Tuning an antibody Fv against ribosomal protein bS16

The starting design is an antibody Fv modelled on small ribosomal subunit protein bS16 from Atribacterota. Its VH loops lie across a target strand and a neighbouring helix, while its VL loops meet further strands and a loop.

Target sequence: MAVKLRLTKIGRKHAPYYRIVAIDSQKARDGKPVEILGNYSPIVNPPLWSVNFDRIQYWLSNGATMSDKVKALLKQTERPGIE

Starting design: VH: DVQLQESGPSLVKPSQTLSLTCSVTGDSISSDLWSWIRKFPGNRLEYMGYVTAYGVPLYNPSLKSRISITRDTSKNQYYLDLNSVTTEDTATYYCANMEDGYWGQGTLVTVSA VL: DIVLTQSPATLSVTPGNSVSLSCRASQSIGISLHWYQQKSHESPRLLIKYANQRASGIPSRFSGSGSGTDFTLSINSVETEDFGMYFCQQDFTQPYTFGGGTKLEIK

Structure prediction before any mutation:
């Protein structure tokens, strides 16, 4: 499985709005994701996010890899007691 | 050009299962998200759910155990099953690729005794 | 669930004039707000993605603005083919939801 979890920018220039997506390089067409897993914007305070952790867990359990930016985001949004 | 076409019965009796087919041409259903949306009388739209490029569905919680979205990649079709329908399920049903904005023409399903 | 409230419910306009349609979200959705047009007996047509990005083939008289909770669809110099229903839709978080619609009609 060649699925990778990535951030994709959805905002125009100078608008840092992103999606967390699953991309399959073997099935990808014109960069289209196989699934949209969440939304993220660091420009607001506190940062705006909505993340479907169950679907992320699904892809990870099936061998997907994560970009460093997605790894960092997930650590920031998961709160196992203390931030 | 991507085209979506809904098909299925236009009349379903209460307590039965509503079953619809979406036939897709011009793109593979193995590469994107494929959705079902319905429009009730009075112009209210409801997002029902989708099936992923790998055949795993995600459903609107309001439909919980009544809904099933499946696919057959060999026919390039995906399906809606809605169990235990009532007259409140009367609506126009659309299949759609929401990311690119492609919708079928819609099919009216009436739930009536 | 995120509620999208569209106003006004009905907007009467003489062709050639400009209008603005409002969509307000019950919580911030960033720019994950999309606009659709639906004419009688037709399927919805995507106009605007991500608050302000016109979809392919959409005339430049349509424009969108806003972020967070307040969004606007503007139509400069309304044409007769523009009459119909307009819906906003959010895909920031599940379940995805639609607004109740604004009917654009001839005055």
């Amino acid at each position: 499985m060649a699925v990778k979890l990535r951030l994709t920018k959805i905002g125009r220039k100078h608008a840092p709005y992103y999606r967390i997506v699953a991309i399959d390089s073997q099935k990808a067409r014109d960069g289209k994701p196989v699934e949209i897993l969440g939304n993220y914007s660091p420009i607001v305070n506190p940062p705006l996010w909505s993340v479907n952790f169950d679907r992320i867990q699904y892809w990870l359990s099936n061998g997907a890899t994560m970009s460093d930016k997605v790894k960092a985001l997930l650590k920031q949004t998961e709160r196992p007691g203390i931030e | 050009d991507v085209q979506l076409q809904e098909s299925g019965p236009s009349l379903v009796k209460p307590s039965q299962t509503l079953s619809l087919t979406c036939s897709v041409t011009g793109d593979s259903i193995s590469s994107d998200l494929w959705s079902w949306i319905r429009k009730f009388p009075g112009n209210r739209l409801e997002y029902m759910g989708y099936v992923t490029a790998y055949g795993v569905p995600l459903y609107n919680p309001s439909l919980k155990s009544r809904i099933s979205i499946t696919r057959d990649t060999s026919k390039n079709q995906y399906y809606l099953d809605l169990n235990s329908v009532t007259t409140e399920d009367t609506a126009t049903y659309y299949c759609a690729n929401m990311e690119d904005g492609y919708w079928g023409q819609g099919t009216l399903v009436t739930v009536s005794a | 669930d995120i509620v999208l409230t569209q106003s006004p419910a009905t907007l009467s306009v003489t062709p050639g004039n400009s209008v603005s349609l409002s969509c307000r979200a019950s919580q911030s959705i960033g720019i994950s707000l999309h606009w659709y047009q639906q004419k009688s007996h037709e399927s919805p047509r995507l106009l605007i993605k991500y608050a302000n990005q016109r979809a392919s083939g959409i005339p430049s008289r349509f424009s969108g603005s806003g972020s967070g909770t307040d969004f606007t669809l503007s139509i400069n110099s309304v044409e007769t083919e523009d009459f119909g229903m307009y819906f906003c839709q959010q895909d920031f978080t599940q379940p995805y939801t639609f607004g109740g619609g604004t009917k654009l009609e001839i005055k």

Nothing here was tested in an assay: the structures and all effects on binding are a model's predictions. Numbering runs sequentially along each chain rather than following an antibody scheme. Each round is compared with the template, the best design so far, and its mutations are dropped unless the variant becomes the new template.

Round 1. Problem: VH D27 grazes target K32, while VL F92 packs against target N39, L48, W49 and S50, with backbone hydrogen bonds to N39 and S50. What does VH D27F + VL F92E do? Solution: The predicted effect is strongly negative, and the model finds no reliable pose. Putting a charge where a ring packs is a plausible cause, though either mutation could contribute.

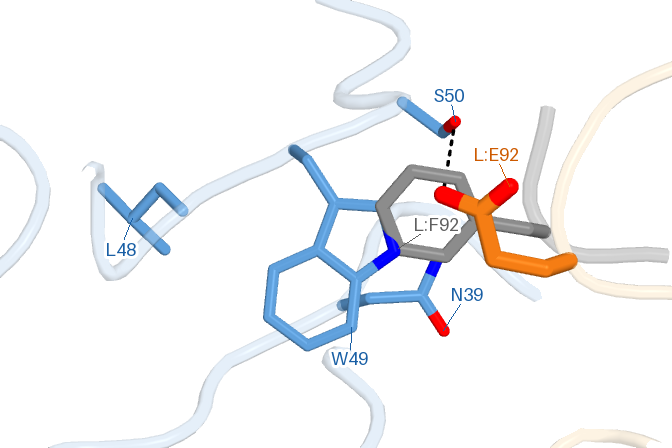
VL F92E with target N39, L48, W49 and S50; in close-ups the old side chain is gray, the new one orange and the target blue. Dashes in these pictures mark polar contacts in a single prediction; the text follows the consensus of the predictions, so the two can differ.

Round 2. Problem: VH Y50 hydrogen-bonds to target E35, and VL T93 to target S50. How does VH Y50K + VL T93S fare? Solution: The predicted effect is neutral. The lysine forms no lasting contact despite the nearby acid, and the serine only brushes target S50. Neither original hydrogen bond seems essential.

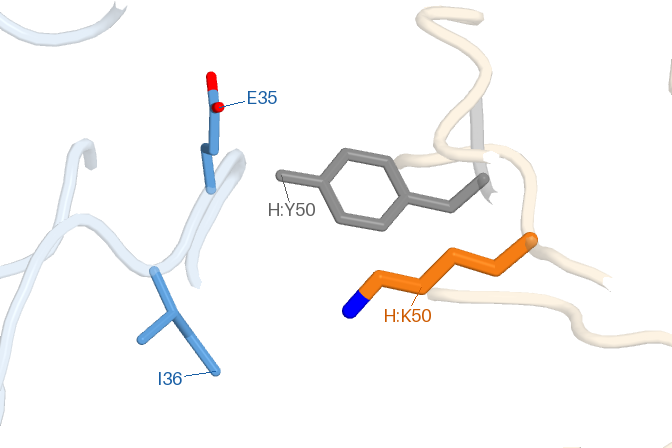
VH Y50K with target E35 and I36.

Round 3. Problem: VH Y54 rests on target M1, V3 and W59 and hydrogen-bonds to target D24. What follows from VH Y54R? Solution: Here the predicted effect is negative. Arginine lies against target V34 and W59 but makes no salt bridge to D24. Tyrosine probably suits this patch because it offers both a ring for the nonpolar groups and a hydroxyl for the acid.

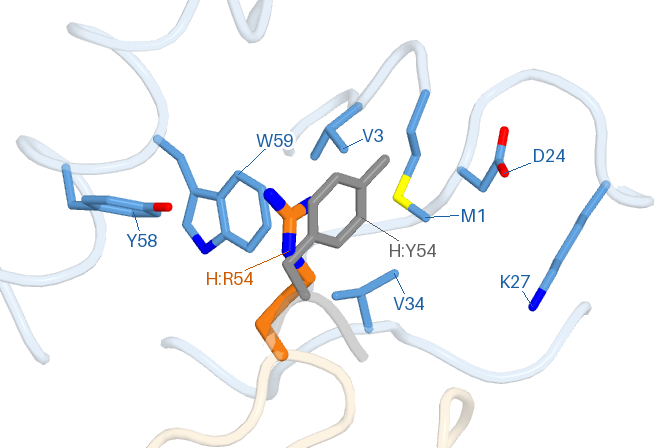
VH Y54R with target M1, V3, D24, V34 and W59.

Round 4. Problem: VH V56, in CDR-H2, leans on Y58 in the target helix. What does VH V56G bring? Solution: The predicted effect is positive, and this variant becomes the template. The glycine backbone hydrogen-bonds to target R55. Removing the side chain likely lets the loop settle against the helix, outweighing a few contacts lost elsewhere.

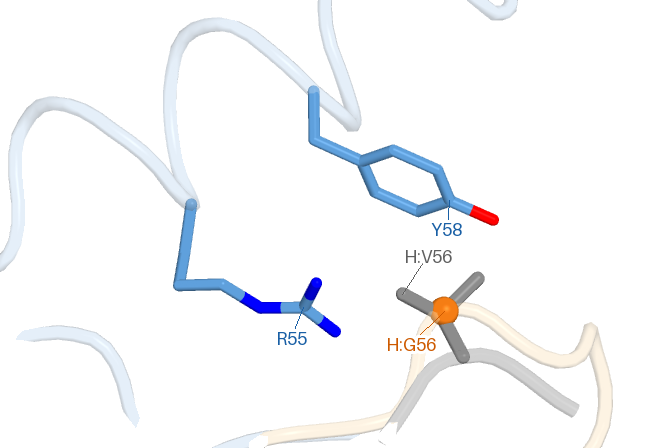
VH V56G with target R55 and Y58.

Round 5. Problem: VH G56 bonds through its backbone to target R55. VL Q53 hydrogen-bonds to the backbone of target I10 and packs on R12. What about VH G56W + VL Q53W? Solution: The pair has a negative predicted effect. VH W56 covers target Y58, W59 and N62, but VL W53 only skims target G11 and R12. Both hydrogen bonds disappear, and the added bulk apparently cannot repay them.

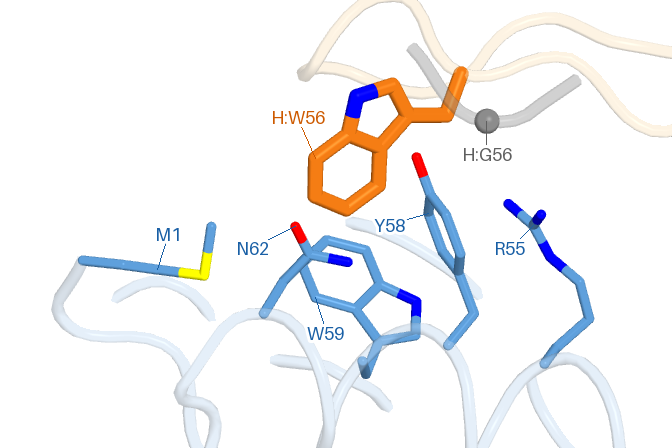
VH G56W with target R55, Y58, W59 and N62.

Round 6. Problem: VH L33 sits against target V34 and E35, and VL I31 against target I10 and Y17. How does VH L33P + VL I31P compare? Solution: The predicted effect is negative. VL P31 keeps both partners, while VH P33 keeps only V34. So small a change in contacts explains little; either proline may strain its loop.

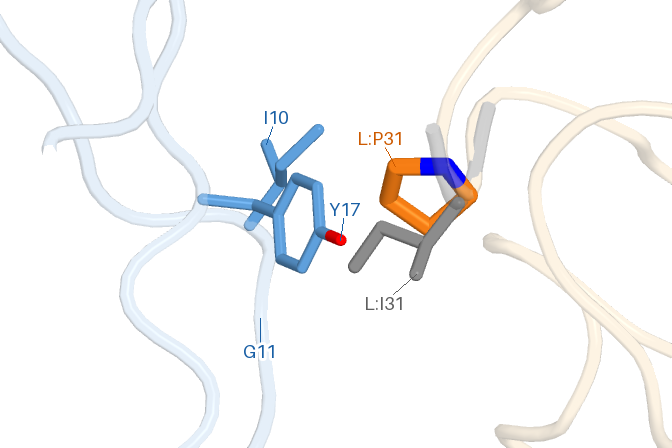
VL I31P with target I10, G11 and Y17.

Round 7. Problem: With glycine at VH 56, VH Y54 touches target M1, V3, V34 and W59 and hydrogen-bonds to D24. What does VH Y54R do in this setting? Solution: Its predicted effect is again negative. Arginine retains only target M1 and W59, which supports the idea that this site prefers a ring with a polar tip.

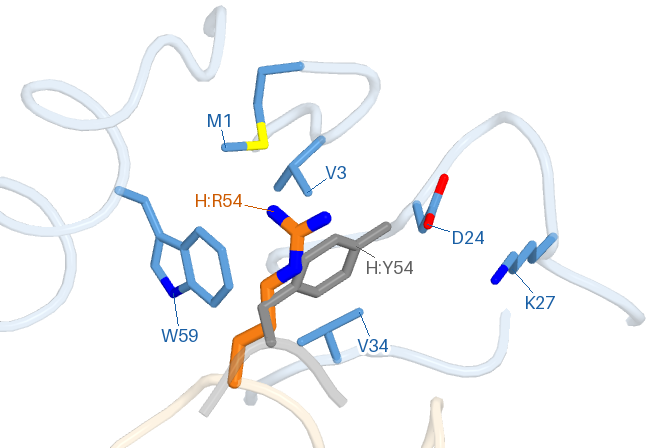
VH Y54R with target M1, V3, D24, K27, V34 and W59.

Round 8. Problem: VH L33 contacts target V34 and E35, and VH T52 contacts target E35 and W59. What comes of VH L33I + T52S? Solution: Together they have a neutral predicted effect. Isoleucine extends the packing to target I36, while serine trades threonine's contacts for packing and a hydrogen bond to the backbone of target V34. Similar side chains seem acceptable along this strand.

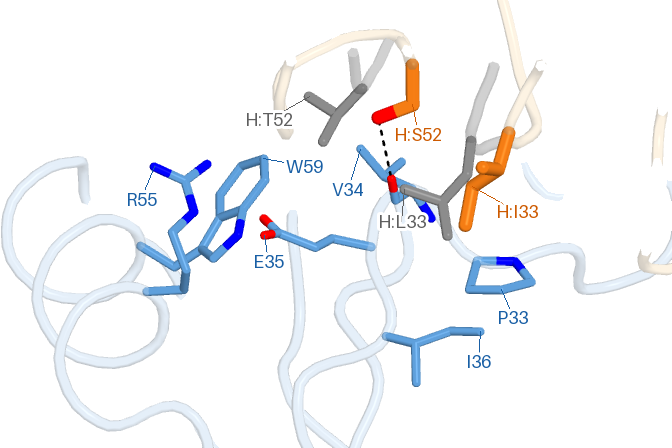
VH L33I + T52S with target V34, E35, I36 and W59.

Round 9. Problem: VL F92 nestles against target N39, W49 and S50, its backbone bonded to N39. What happens with VL F92Y? Solution: The predicted effect is strongly negative, leaving no dependable pose. The only addition is a hydroxyl, which may lack room or a bonding partner, but there are no trustworthy contacts to confirm this.

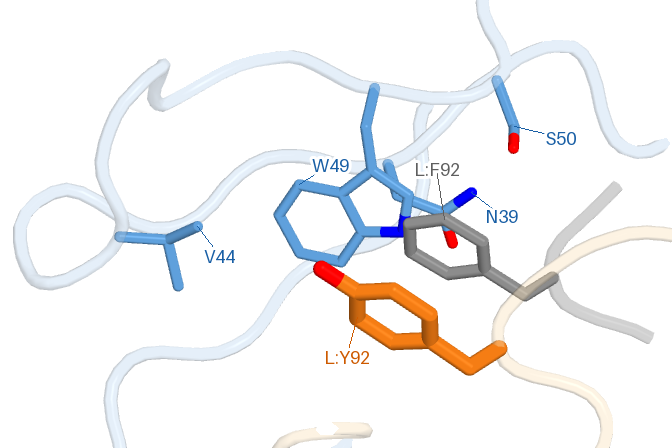
VL F92Y with target N39, V44, W49 and S50.

Round 10. Problem: VH L33 packs against target V34 and E35, and VH D100 forms a salt bridge with target K32. How does VH L33K + D100Y perform? Solution: A strongly negative effect is predicted, and the Fv cannot be placed with confidence. The pair removes an acid and adds a base near a target lysine, which may be unfavorable; their separate roles are unknown.

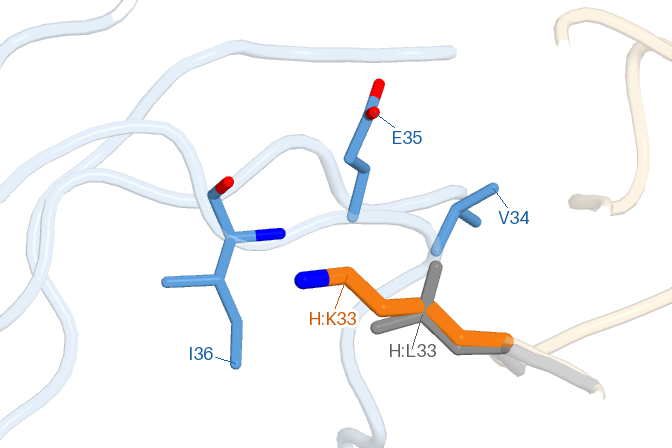
VH L33K, laid onto the template's pose, with target V34, E35 and I36.

Round 11. Problem: VL F92 lies against target N39, W49 and S50. What does VL F92W change? Solution: The predicted effect is negative. Tryptophan packs on target Y17 and W49 and loses the backbone bond to N39. The larger ring probably cannot sit where phenylalanine does, though the contacts do not explain why it fares better than tyrosine.

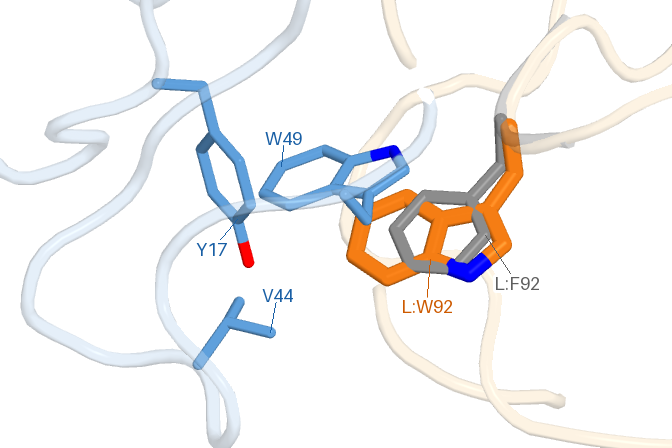
VL F92W with target Y17, V44 and W49, the old binder laid onto the new pose.

Round 12. Problem: VH T52 rests against target E35 and W59. What is the result of VH T52P? Solution: For this mutation the predicted effect is negative. Proline makes only glancing contact with target V34 and E35. Since serine was tolerated alongside VH L33I, the site may need a hydroxyl or a less constrained backbone.

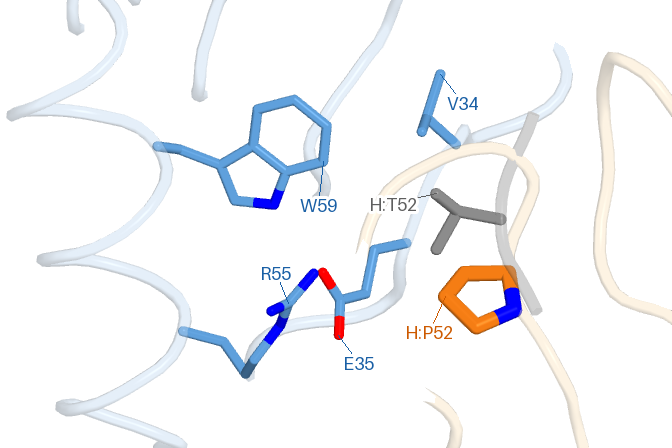
VH T52P with target V34, E35, R55 and W59.

Round 13. Problem: VH G55 lies at the edge of contact with target R55 and Y58. How does VH G55Q fare? Solution: The model predicts a negative effect. Glutamine merely brushes those residues and target W59, and VH Y50 loses its bond to target E35. Glycine may be needed for the turn of CDR-H2, something contacts alone cannot show.

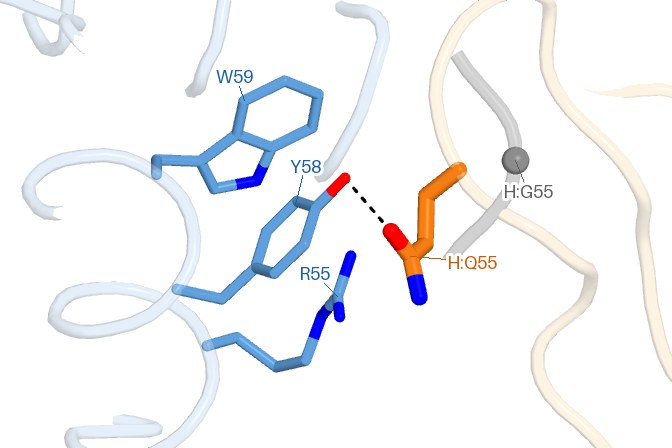
VH G55Q with target R55, Y58 and W59.

Round 14. Problem: VL S32 hydrogen-bonds to target R19, and VL Y50 packs on target I10. What does VL S32Y + Y50E do? Solution: The predicted effect is strongly negative, with no convincing pose. A ring may crowd the serine's space, or glutamate may be a poor partner for nonpolar I10; the round cannot separate the two.

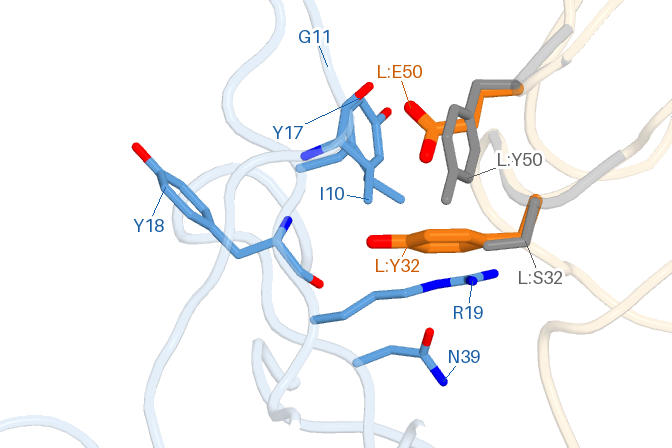
VL S32Y + Y50E, laid onto the template's pose, with target I10, Y17, R19 and N39.

Round 15. Problem: VH D100 makes a salt bridge with target K32, and VL D91 makes one with target R19, plus a backbone hydrogen bond. What follows from VH D100E + VL D91L? Solution: The predicted effect is negative. The longer acid hardly reaches K32, and leucine finds no stable partner. VH E99 picks up a salt bridge to R19, apparently too little to offset these losses and several hydrogen bonds lost elsewhere.

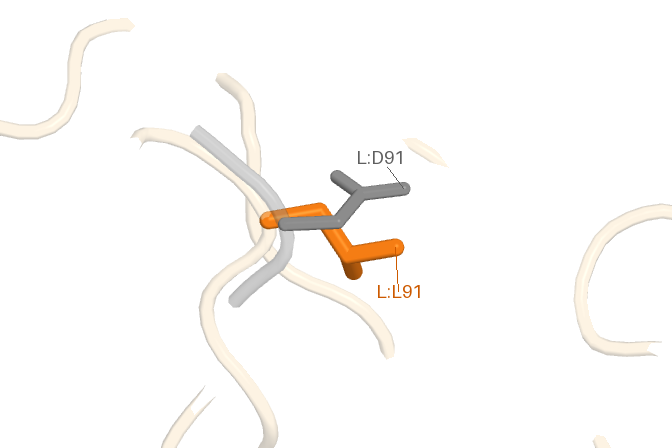
VL D91L, the old binder laid onto the new pose, with no target residue near enough to draw.

Round 16. Problem: VL D91 pairs with target R19, and VL Y96 grazes target I36. How does VL D91Y + Y96F compare? Solution: The predicted effect is neutral. VL Y91 packs on I36, VL F96 still grazes it, and VH E99 again bridges to R19. The acid at VL 91 thus seems replaceable, perhaps when its substitute finds packing of its own.

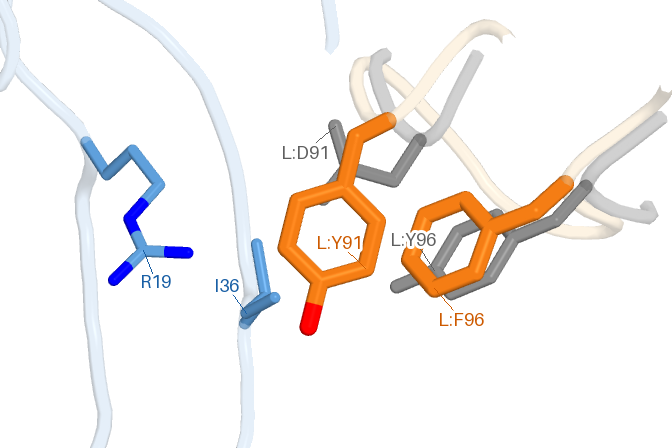
VL D91Y + Y96F with target R19 and I36.

Round 17. Problem: VH S30 makes faint contact with target K27, as VH E99 does with target I36. What comes of VH S30D + E99Q? Solution: The pair's predicted effect is positive, making this the template. Aspartate forms a salt bridge with K27, and glutamine packs on target P33 and hydrogen-bonds to its backbone. Two marginal contacts become specific ones, so either or both may drive the gain.

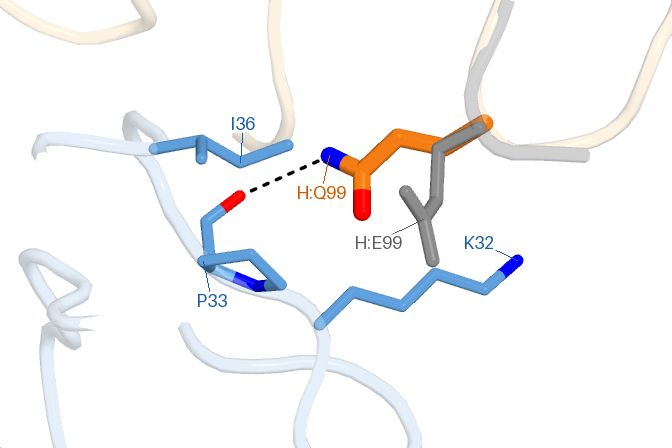
VH E99Q with target K32, P33 and I36.

Round 18. Problem: In this template, VL F92 packs on target N39, L48, W49 and S50, with backbone bonds to N39 and S50. What does VL F92W do here? Solution: Once more the predicted effect is negative. Tryptophan shifts toward target Y17 and V44, keeping W49 and bonding to it through the backbone, but both original bonds vanish. The site again appears sized for phenylalanine.

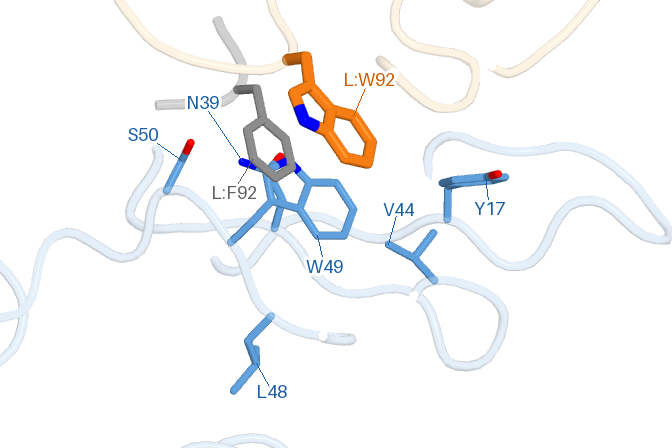
VL F92W with target Y17, N39, V44, L48, W49 and S50.

The best design overall comes from round 17 and carries VH S30D + V56G + E99Q. Its predicted improvement over the start is large, although the modelled interface is only moderately certain.

Final design: VH: DVQLQESGPSLVKPSQTLSLTCSVTGDSIDSDLWSWIRKFPGNRLEYMGYVTAYGGPLYNPSLKSRISITRDTSKNQYYLDLNSVTTEDTATYYCANMQDGYWGQGTLVTVSA VL: DIVLTQSPATLSVTPGNSVSLSCRASQSIGISLHWYQQKSHESPRLLIKYANQRASGIPSRFSGSGSGTDFTLSINSVETEDFGMYFCQQDFTQPYTFGGGTKLEIK

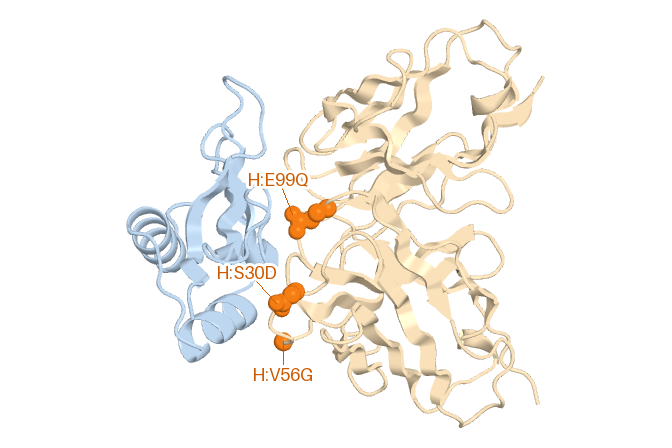
The final complex, with the target pale blue, the binder pale orange and side chains that differ from the start as orange spheres.

What does this target want? The predictions favor two aromatic anchors: phenylalanine at VL 92 against target N39 and L48 to S50, and tyrosine at VH 54 among target M1, V3, D24 and W59. Beside the target helix they favor glycine at VH 55 and 56. The target's basic loop residues K27, R29 and K32 are met by aspartates at VH 30, 27 and 100, with glutamine at VH 99 bonding to the target backbone, though none of these was varied alone.

The modelled interface also keeps nonpolar side chains at VH 33 and VL 31, serine and tyrosine at VL 32 and 50 near target R19, and glutamine at VL 53. VH 50 and VL 91 look more forgiving. The predictions argue against enlarging VL 92 or making it polar, arginine at VH 54, proline at VH 52, and bulky rings in place of residues that hydrogen-bond through or to a backbone, as at VH 56 and VL 53.